The binder, a nanobody, covers a largely helical surface on a membrane lipoprotein from an unclassified Caudoviricetes phage. The patch mixes small and branched nonpolar side chains with glutamines and a glutamate, and takes in a hydrophobic stretch near the N-terminus. Every verdict on binding here comes from a predicted interface, and the structures too are computed rather than measured.

Target sequence, possibly one domain of the protein: MKKLITLAALMVALPASAMDCKVLFEYAEDVMTKRQDEVSMVEVMGTASDPVRRAVVLQAYQKPSFVGDKWKNNAIKSFANEVATGCYLANN

Starting nanobody: QVQLQESGGGLEQAGDSLRLSCAASGLTSSNDVIGWFRQAPGKEREFVAYIYWIAGITYYTNSVKGRFTISRDNAKNTVYLQMNSLKPEDTAVYYCARTTFFFGAVRPEAYDYWGQGTQVTVSS

In silico complex, binder last:
């Protein structure tokens, strides 16, 4: 899927049919890792090749960043599980 | 403070069309997801559709796919639900709501602001 989004073409969310939820889980881990390391959202958004990945970035950057590896790891795992849960629920 | 007001409900015949409006004010997050839910008498509130405008995502429950279209006019801060090919089963009070949690947006529990509702009645 190209980065271009047309409302008519992309008005149906496709997390299950276009994307493995395990792949989305791993993407969410990577994105939140970068968020916790305070990488700019603009830079991370450059890796979002479709609307669902763009949503992962937007949602991750709503979350606070933490100090300390333990708290960062908790934030990463919690967010990735949250994203995966939403993906599997959308699959029915 | 977020405020949502639905309008456009009414009495229609099966096969007719109706457009609902959700006028929103106080939206302060680019992550606002606006959802439509409906509640028939004696039933729980059920998901109909949502729009996550900044991400370019819409999503519909299976029973309305191909008949209903959700859209947003950002200049007016208004979300629309165009309902075509109405069926008696579409009879319900329709609510618009806001969440900032996209991955929970099919669940009414994710939404922290709700409109008052507008009645849609479809006769055979």

Residues are numbered sequentially along each chain, not by an antibody scheme. Mutations are always in the binder, and each mutant is built on and compared with the parent sequence, the best design so far.

## Mutant 1

Q: Binder F103, in CDR3, packs against target A55, V56, Q59 and V83. Does F103W improve binding, or is it a liability?

A: It's a major liability in the prediction. No reliable complex emerges, so no contacts explain the loss. The larger ring may be hard to accommodate with the binder otherwise unchanged.

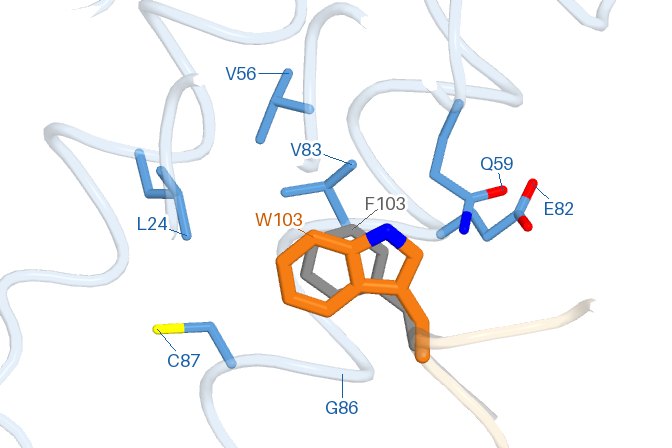
F103W (old side chain gray, new orange) beside target V56, Q59, E82 and V83 (blue). Only one of the repeated predictions is pictured each time, with dashes for its possible hydrogen bonds; the description keeps to bonds found in a majority of the models.

## Mutant 2

Q: In CDR2, Y52 rests on target A55 and L58 and hydrogen-bonds to Q59, while I54 also meets L58. In CDR3, F101 lies against target E82. Is the Y52K, I54L, F101L mutant an improvement over the parent sequence?

A: No, it's a large predicted step backward, with no dependable pose. A charged lysine plausibly suits the nonpolar A55 and L58 poorly, but the three mutations share the blame.

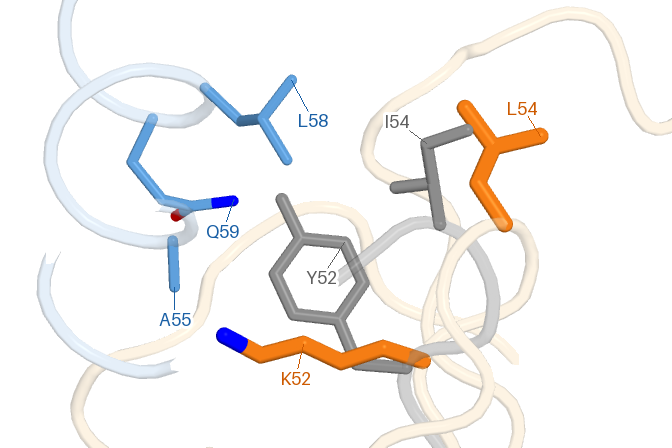
Y52K and I54L laid onto the parent's pose, with target A55, L58 and Q59.

## Mutant 3

Q: Does F103Q, replacing the ring that lies on target A55, V56, Q59 and V83, leave affinity intact?

A: No, predicted affinity drops sharply, and the binder's placement becomes uncertain. A flexible, polar amide is probably a poor cover for two valines and an alanine.

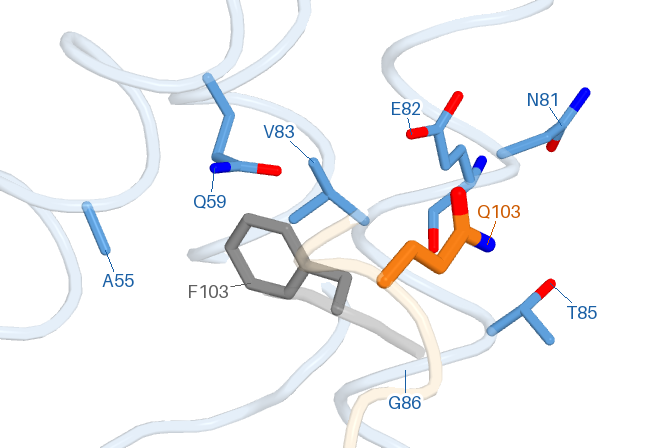
F103Q laid onto the parent's pose, near target A55, Q59, E82 and V83.

## Mutant 4

Q: Binder S29 in CDR1 grazes target Q62, Y50 in CDR2 grazes A13, and F103 sits on the patch around V56 and V83. Do S29G, Y50V and F103Y together improve binding, or are they a liability?

A: They're a severe computed liability, leaving no trustworthy pose. Position 103 has the most contact to lose, and a hydroxyl might be awkward there, though its effect isn't isolated.

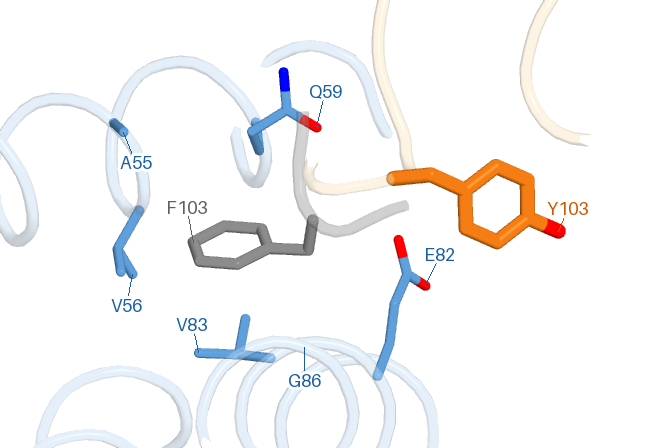
F103Y laid onto the parent's pose, with target A55, V56, Q59 and V83.

## Mutant 5

Q: Binder T58, in CDR2, packs against target M11 and hydrogen-bonds to the backbone of V12. Is T58D an improvement over the parent sequence?

A: No, it's predicted to be on par. D58 holds no lasting contact, but binder I57 now meets target V52, and binder Y59 bonds to the backbone of target A90. Either these compensate or the threonine's contacts matter little. The parent sequence keeps T58.

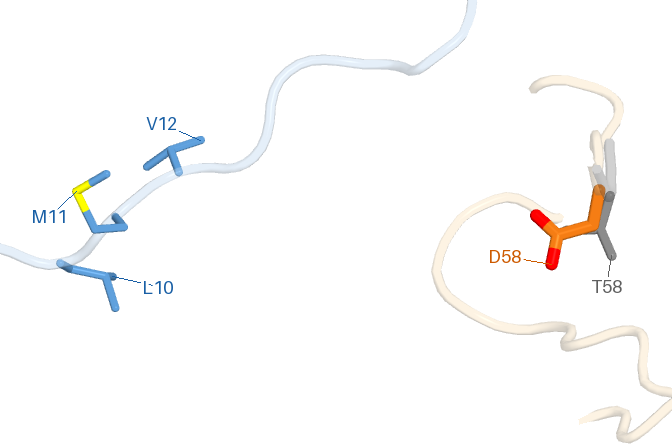
T58D beside target L10, M11 and V12.

## Mutant 6

Q: F103V puts a small, branched side chain where the ring touches target A55, V56, Q59 and V83. Does it leave affinity intact?

A: No, modelled affinity drops steeply, and no convincing complex forms. Being nonpolar is apparently not enough: valine probably lacks the reach to span this patch.

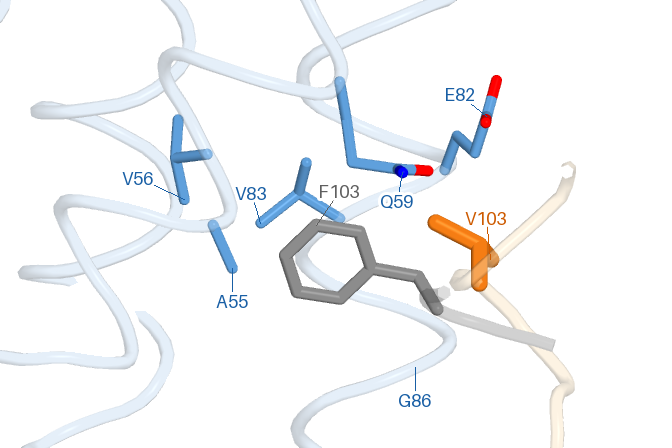
F103V laid onto the parent's pose, with target A55, V56, Q59 and V83.

## Mutant 7

Q: In CDR2, W53 has no regular target contact and G56 brushes target L7, L10 and M11. F103 covers the V56 and V83 patch. Do W53F, G56M and F103Y improve binding, or are they a liability?

A: They're a major predicted liability, without a reliable pose. Both mutants carrying F103Y fare badly, which casts suspicion on it, but methionine could also crowd the space around the former glycine.

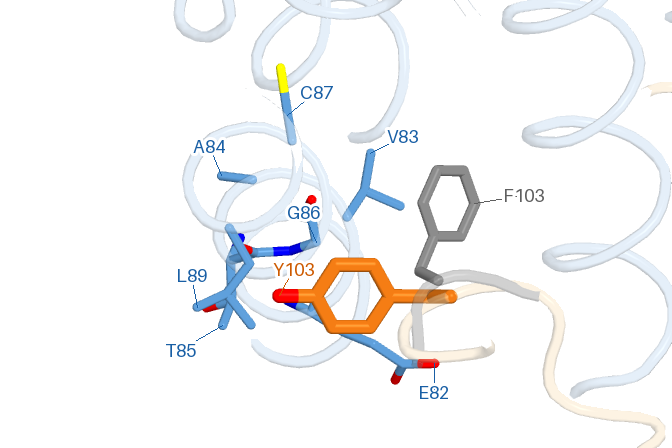
F103Y laid onto the parent's pose, near target E82, V83 and G86.

## Mutant 8

Q: Binder A55, in CDR2, touches the target's own A55. Binder T58 meets target M11 and V12, and the backbone of T100 in CDR3 bonds to target Q59 and Q62. Is the A55H, T58S, T100R mutant an improvement over the parent sequence?

A: No, it's computed to be a long step backward, and the pose is uncertain. Histidine and arginine add bulk at close contacts, so crowding is one possible cause.

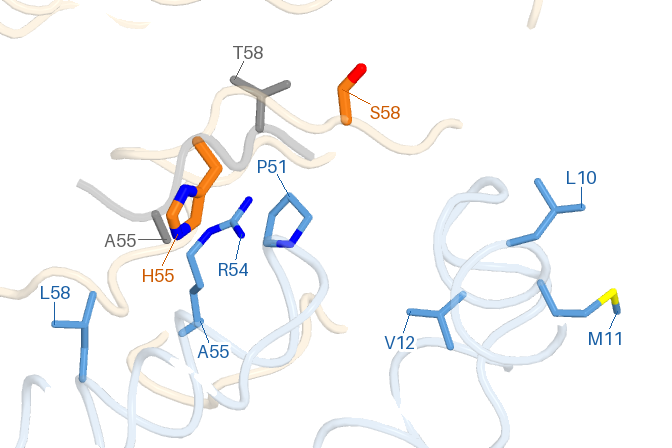
A55H and T58S, with target M11, V12, R54 and A55.

## Mutant 9

Q: Binder S30, in CDR1, makes no steady contact, Y59 in CDR2 rests on target A13, and F103 lies on target A55, V56, Q59 and V83. Do S30L, Y59S and F103W leave affinity intact?

A: No, predicted affinity actually increases, and greatly. L30 packs against target L58, S59 only brushes L14, and W103 covers V56, Q59, E82 and V83. Binder N31 gains hydrogen bonds to target Q59 and Q62.

F103W alone fares badly, so its effect depends on context. Perhaps the new leucine contact, the smaller residue at 59, or both let the binder settle where tryptophan fits. All three mutations enter the parent sequence.

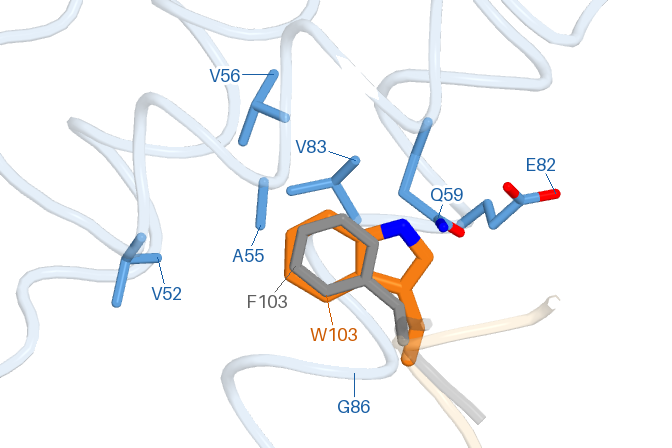
F103W with target V56, Q59, E82 and V83.

## Mutant 10

Q: Binder Y52 still packs against target A55 and L58 and bonds to Q59. Does Y52G improve binding, or is it a liability?

A: It's a serious liability in the model, which finds no dependable pose. Removing the side chain likely uncovers nonpolar surface and loosens CDR2.

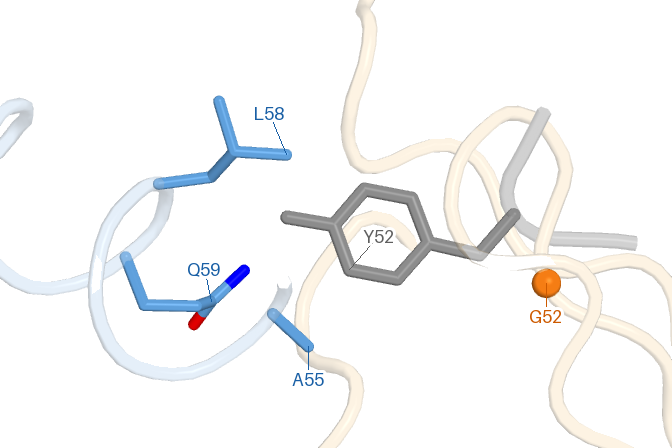
Y52G facing target A55, L58 and Q59.

## Mutant 11

Q: Binder F102, in CDR3, lies on target A55 and Q59, and its backbone bonds to Q59. Is F102M an improvement over the parent sequence?

A: No, it's a large predicted step backward, with no credible placement. Methionine keeps the backbone groups and the nonpolar character, so the flat, rigid ring is probably what matters.

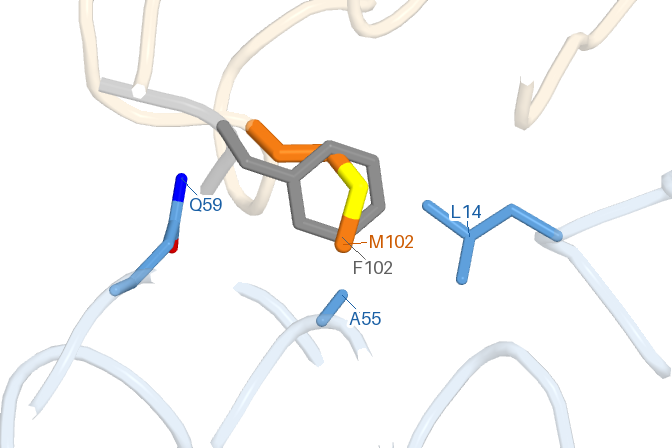
F102M with target L14, A55 and Q59.

## Mutant 12

Q: Binder A55 touches target A55 and bonds through its backbone to R54. Binder T58 rests on target M11 and pairs backbones with V12 and L14, while S59 grazes L14. Do A55S, T58P and S59L leave affinity intact?

A: No, computed affinity drops heavily, and the complex is unreliable. Proline lacks a backbone NH and could disrupt that pairing, although either other mutation may contribute.

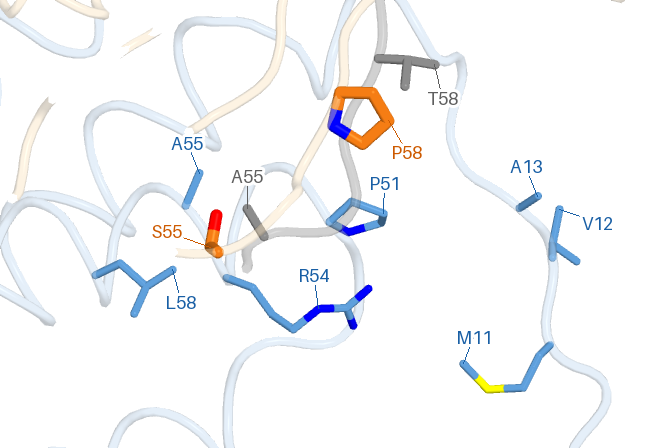
T58P and A55S, with target M11, V12, R54 and A55.

## Mutant 13

Q: Y52W enlarges the ring that meets target A55, L58 and Q59. Does it improve binding, or is it a liability?

A: It's a severe predicted liability, again without a trustworthy pose. The site seems to need a ring of limited size, and the indole may be too broad.

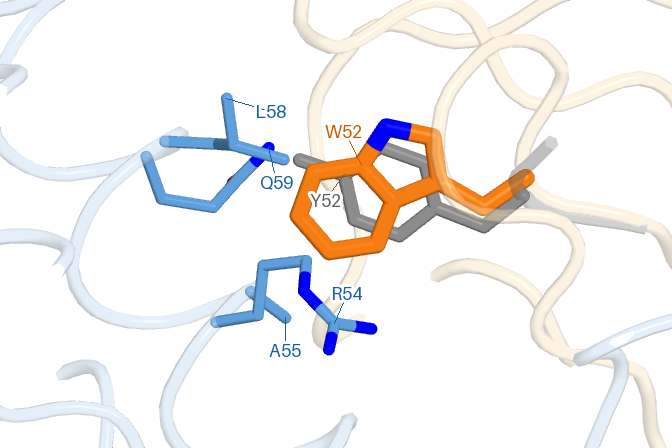
Y52W laid onto the parent's pose, with target R54, A55, L58 and Q59.

## Mutant 14

Q: Binder S29 grazes target Q62, W53 now packs against target M11, and G56 pairs its backbone with target V12. Is the S29D, W53F, G56A mutant an improvement over the parent sequence?

A: No, the prediction puts it far behind. D29 still grazes Q62, F53 loses M11, and A56 only brushes target A8 and P51. Binder L30 also leaves target L58, and N31 loses its packing on Q59 and its bond to Q62. That weakened CDR1 grip may explain the loss, though no single mutation can be blamed.

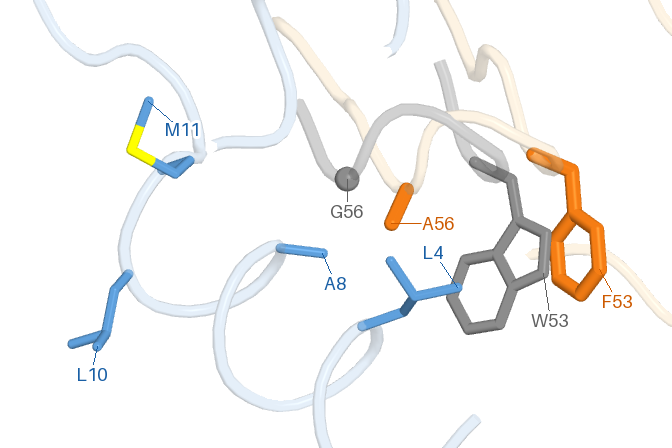
G56A and W53F, with target A8, L10 and M11.

## Mutant 15

Q: Y52F removes the hydroxyl from the residue that packs against target A55 and L58 and bonds to Q59. Does it leave affinity intact?

A: No, predicted affinity actually increases. F52 keeps the packing, gives up the hydrogen bond, and the pose shifts. Binder L30 gains target M41, while I51 and W53 leave target M11 and G56 releases V12. The ring appears to be the useful part, and losing the hydroxyl may permit a better seat on the helical face. Y52F joins the parent sequence.

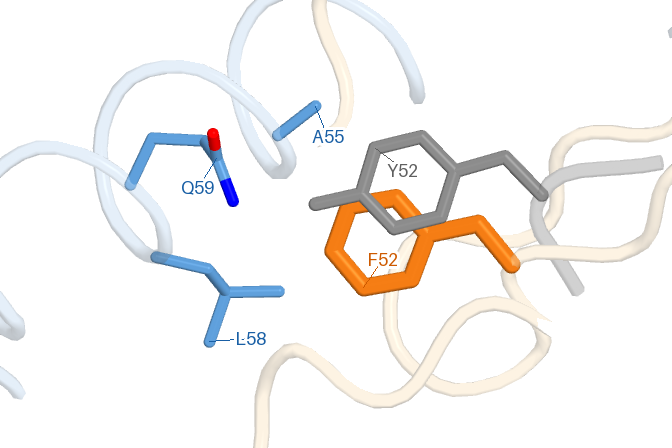
Y52F with target A55, L58 and Q59.

## Mutant 16

Q: Binder W53 now has no steady contact with the target. Does W53D improve binding, or is it a liability?

A: Neither; it's predicted to be neutral. The pose shifts, but D53 also stays clear of the target, which probably explains why so drastic a swap is tolerated. The parent sequence keeps W53.

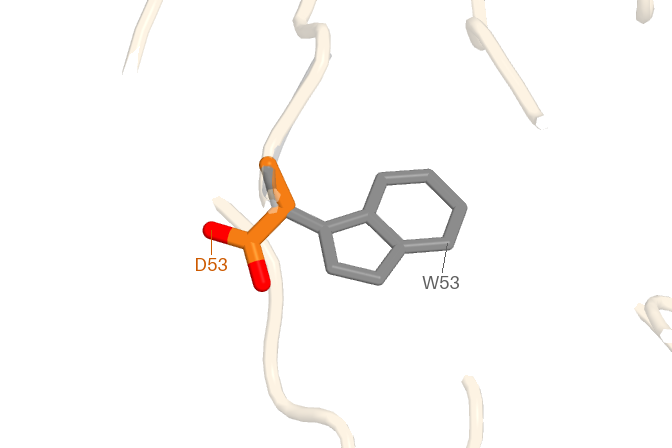
W53D, with the old binder laid onto the new pose and no target residue close enough to draw.

## What the target wants

The best design is mutant 15, carrying S30L, Y52F, Y59S and F103W. It is predicted to bind far better than the start, with a confidently modelled interface.

Final sequence: QVQLQESGGGLEQAGDSLRLSCAASGLTSLNDVIGWFRQAPGKEREFVAYIFWIAGITSYTNSVKGRFTISRDNAKNTVYLQMNSLKPEDTAVYYCARTTFFWGAVRPEAYDYWGQGTQVTVSS

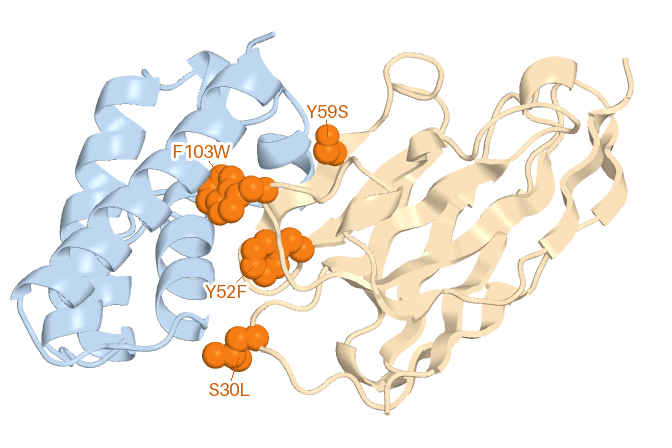
The final complex, target pale blue and binder pale orange, with side chains that differ from the start as orange spheres.

The predictions favor nonpolar cover for the target helix bearing A55 and L58. Binder L30 spans target M41 and L58, F52 lies on A55 and L58, and I54, A55 and I57 extend the cover toward target P51. In CDR3, they favor aromatic rings: F102 on target A55 and Q59, and a large ring at 103 over V56 and V83, with tryptophan favored only alongside S30L and Y59S. The untested-alone F101 adds contact with target E82.

Target Q59 and Q62 take hydrogen bonds from binder N31 and the CDR3 backbone at T100 and F102. Contacts with target M11 and V12 look dispensable, and binder positions 53 and 58 each tolerate aspartate in the parent tested.

The predictions argue against glycine or tryptophan at binder position 52, where phenylalanine beats tyrosine, against methionine at 102, and against glutamine or valine at 103. Tyrosine at 103 and proline at 58 are suspect, but appear only in combination with other mutations.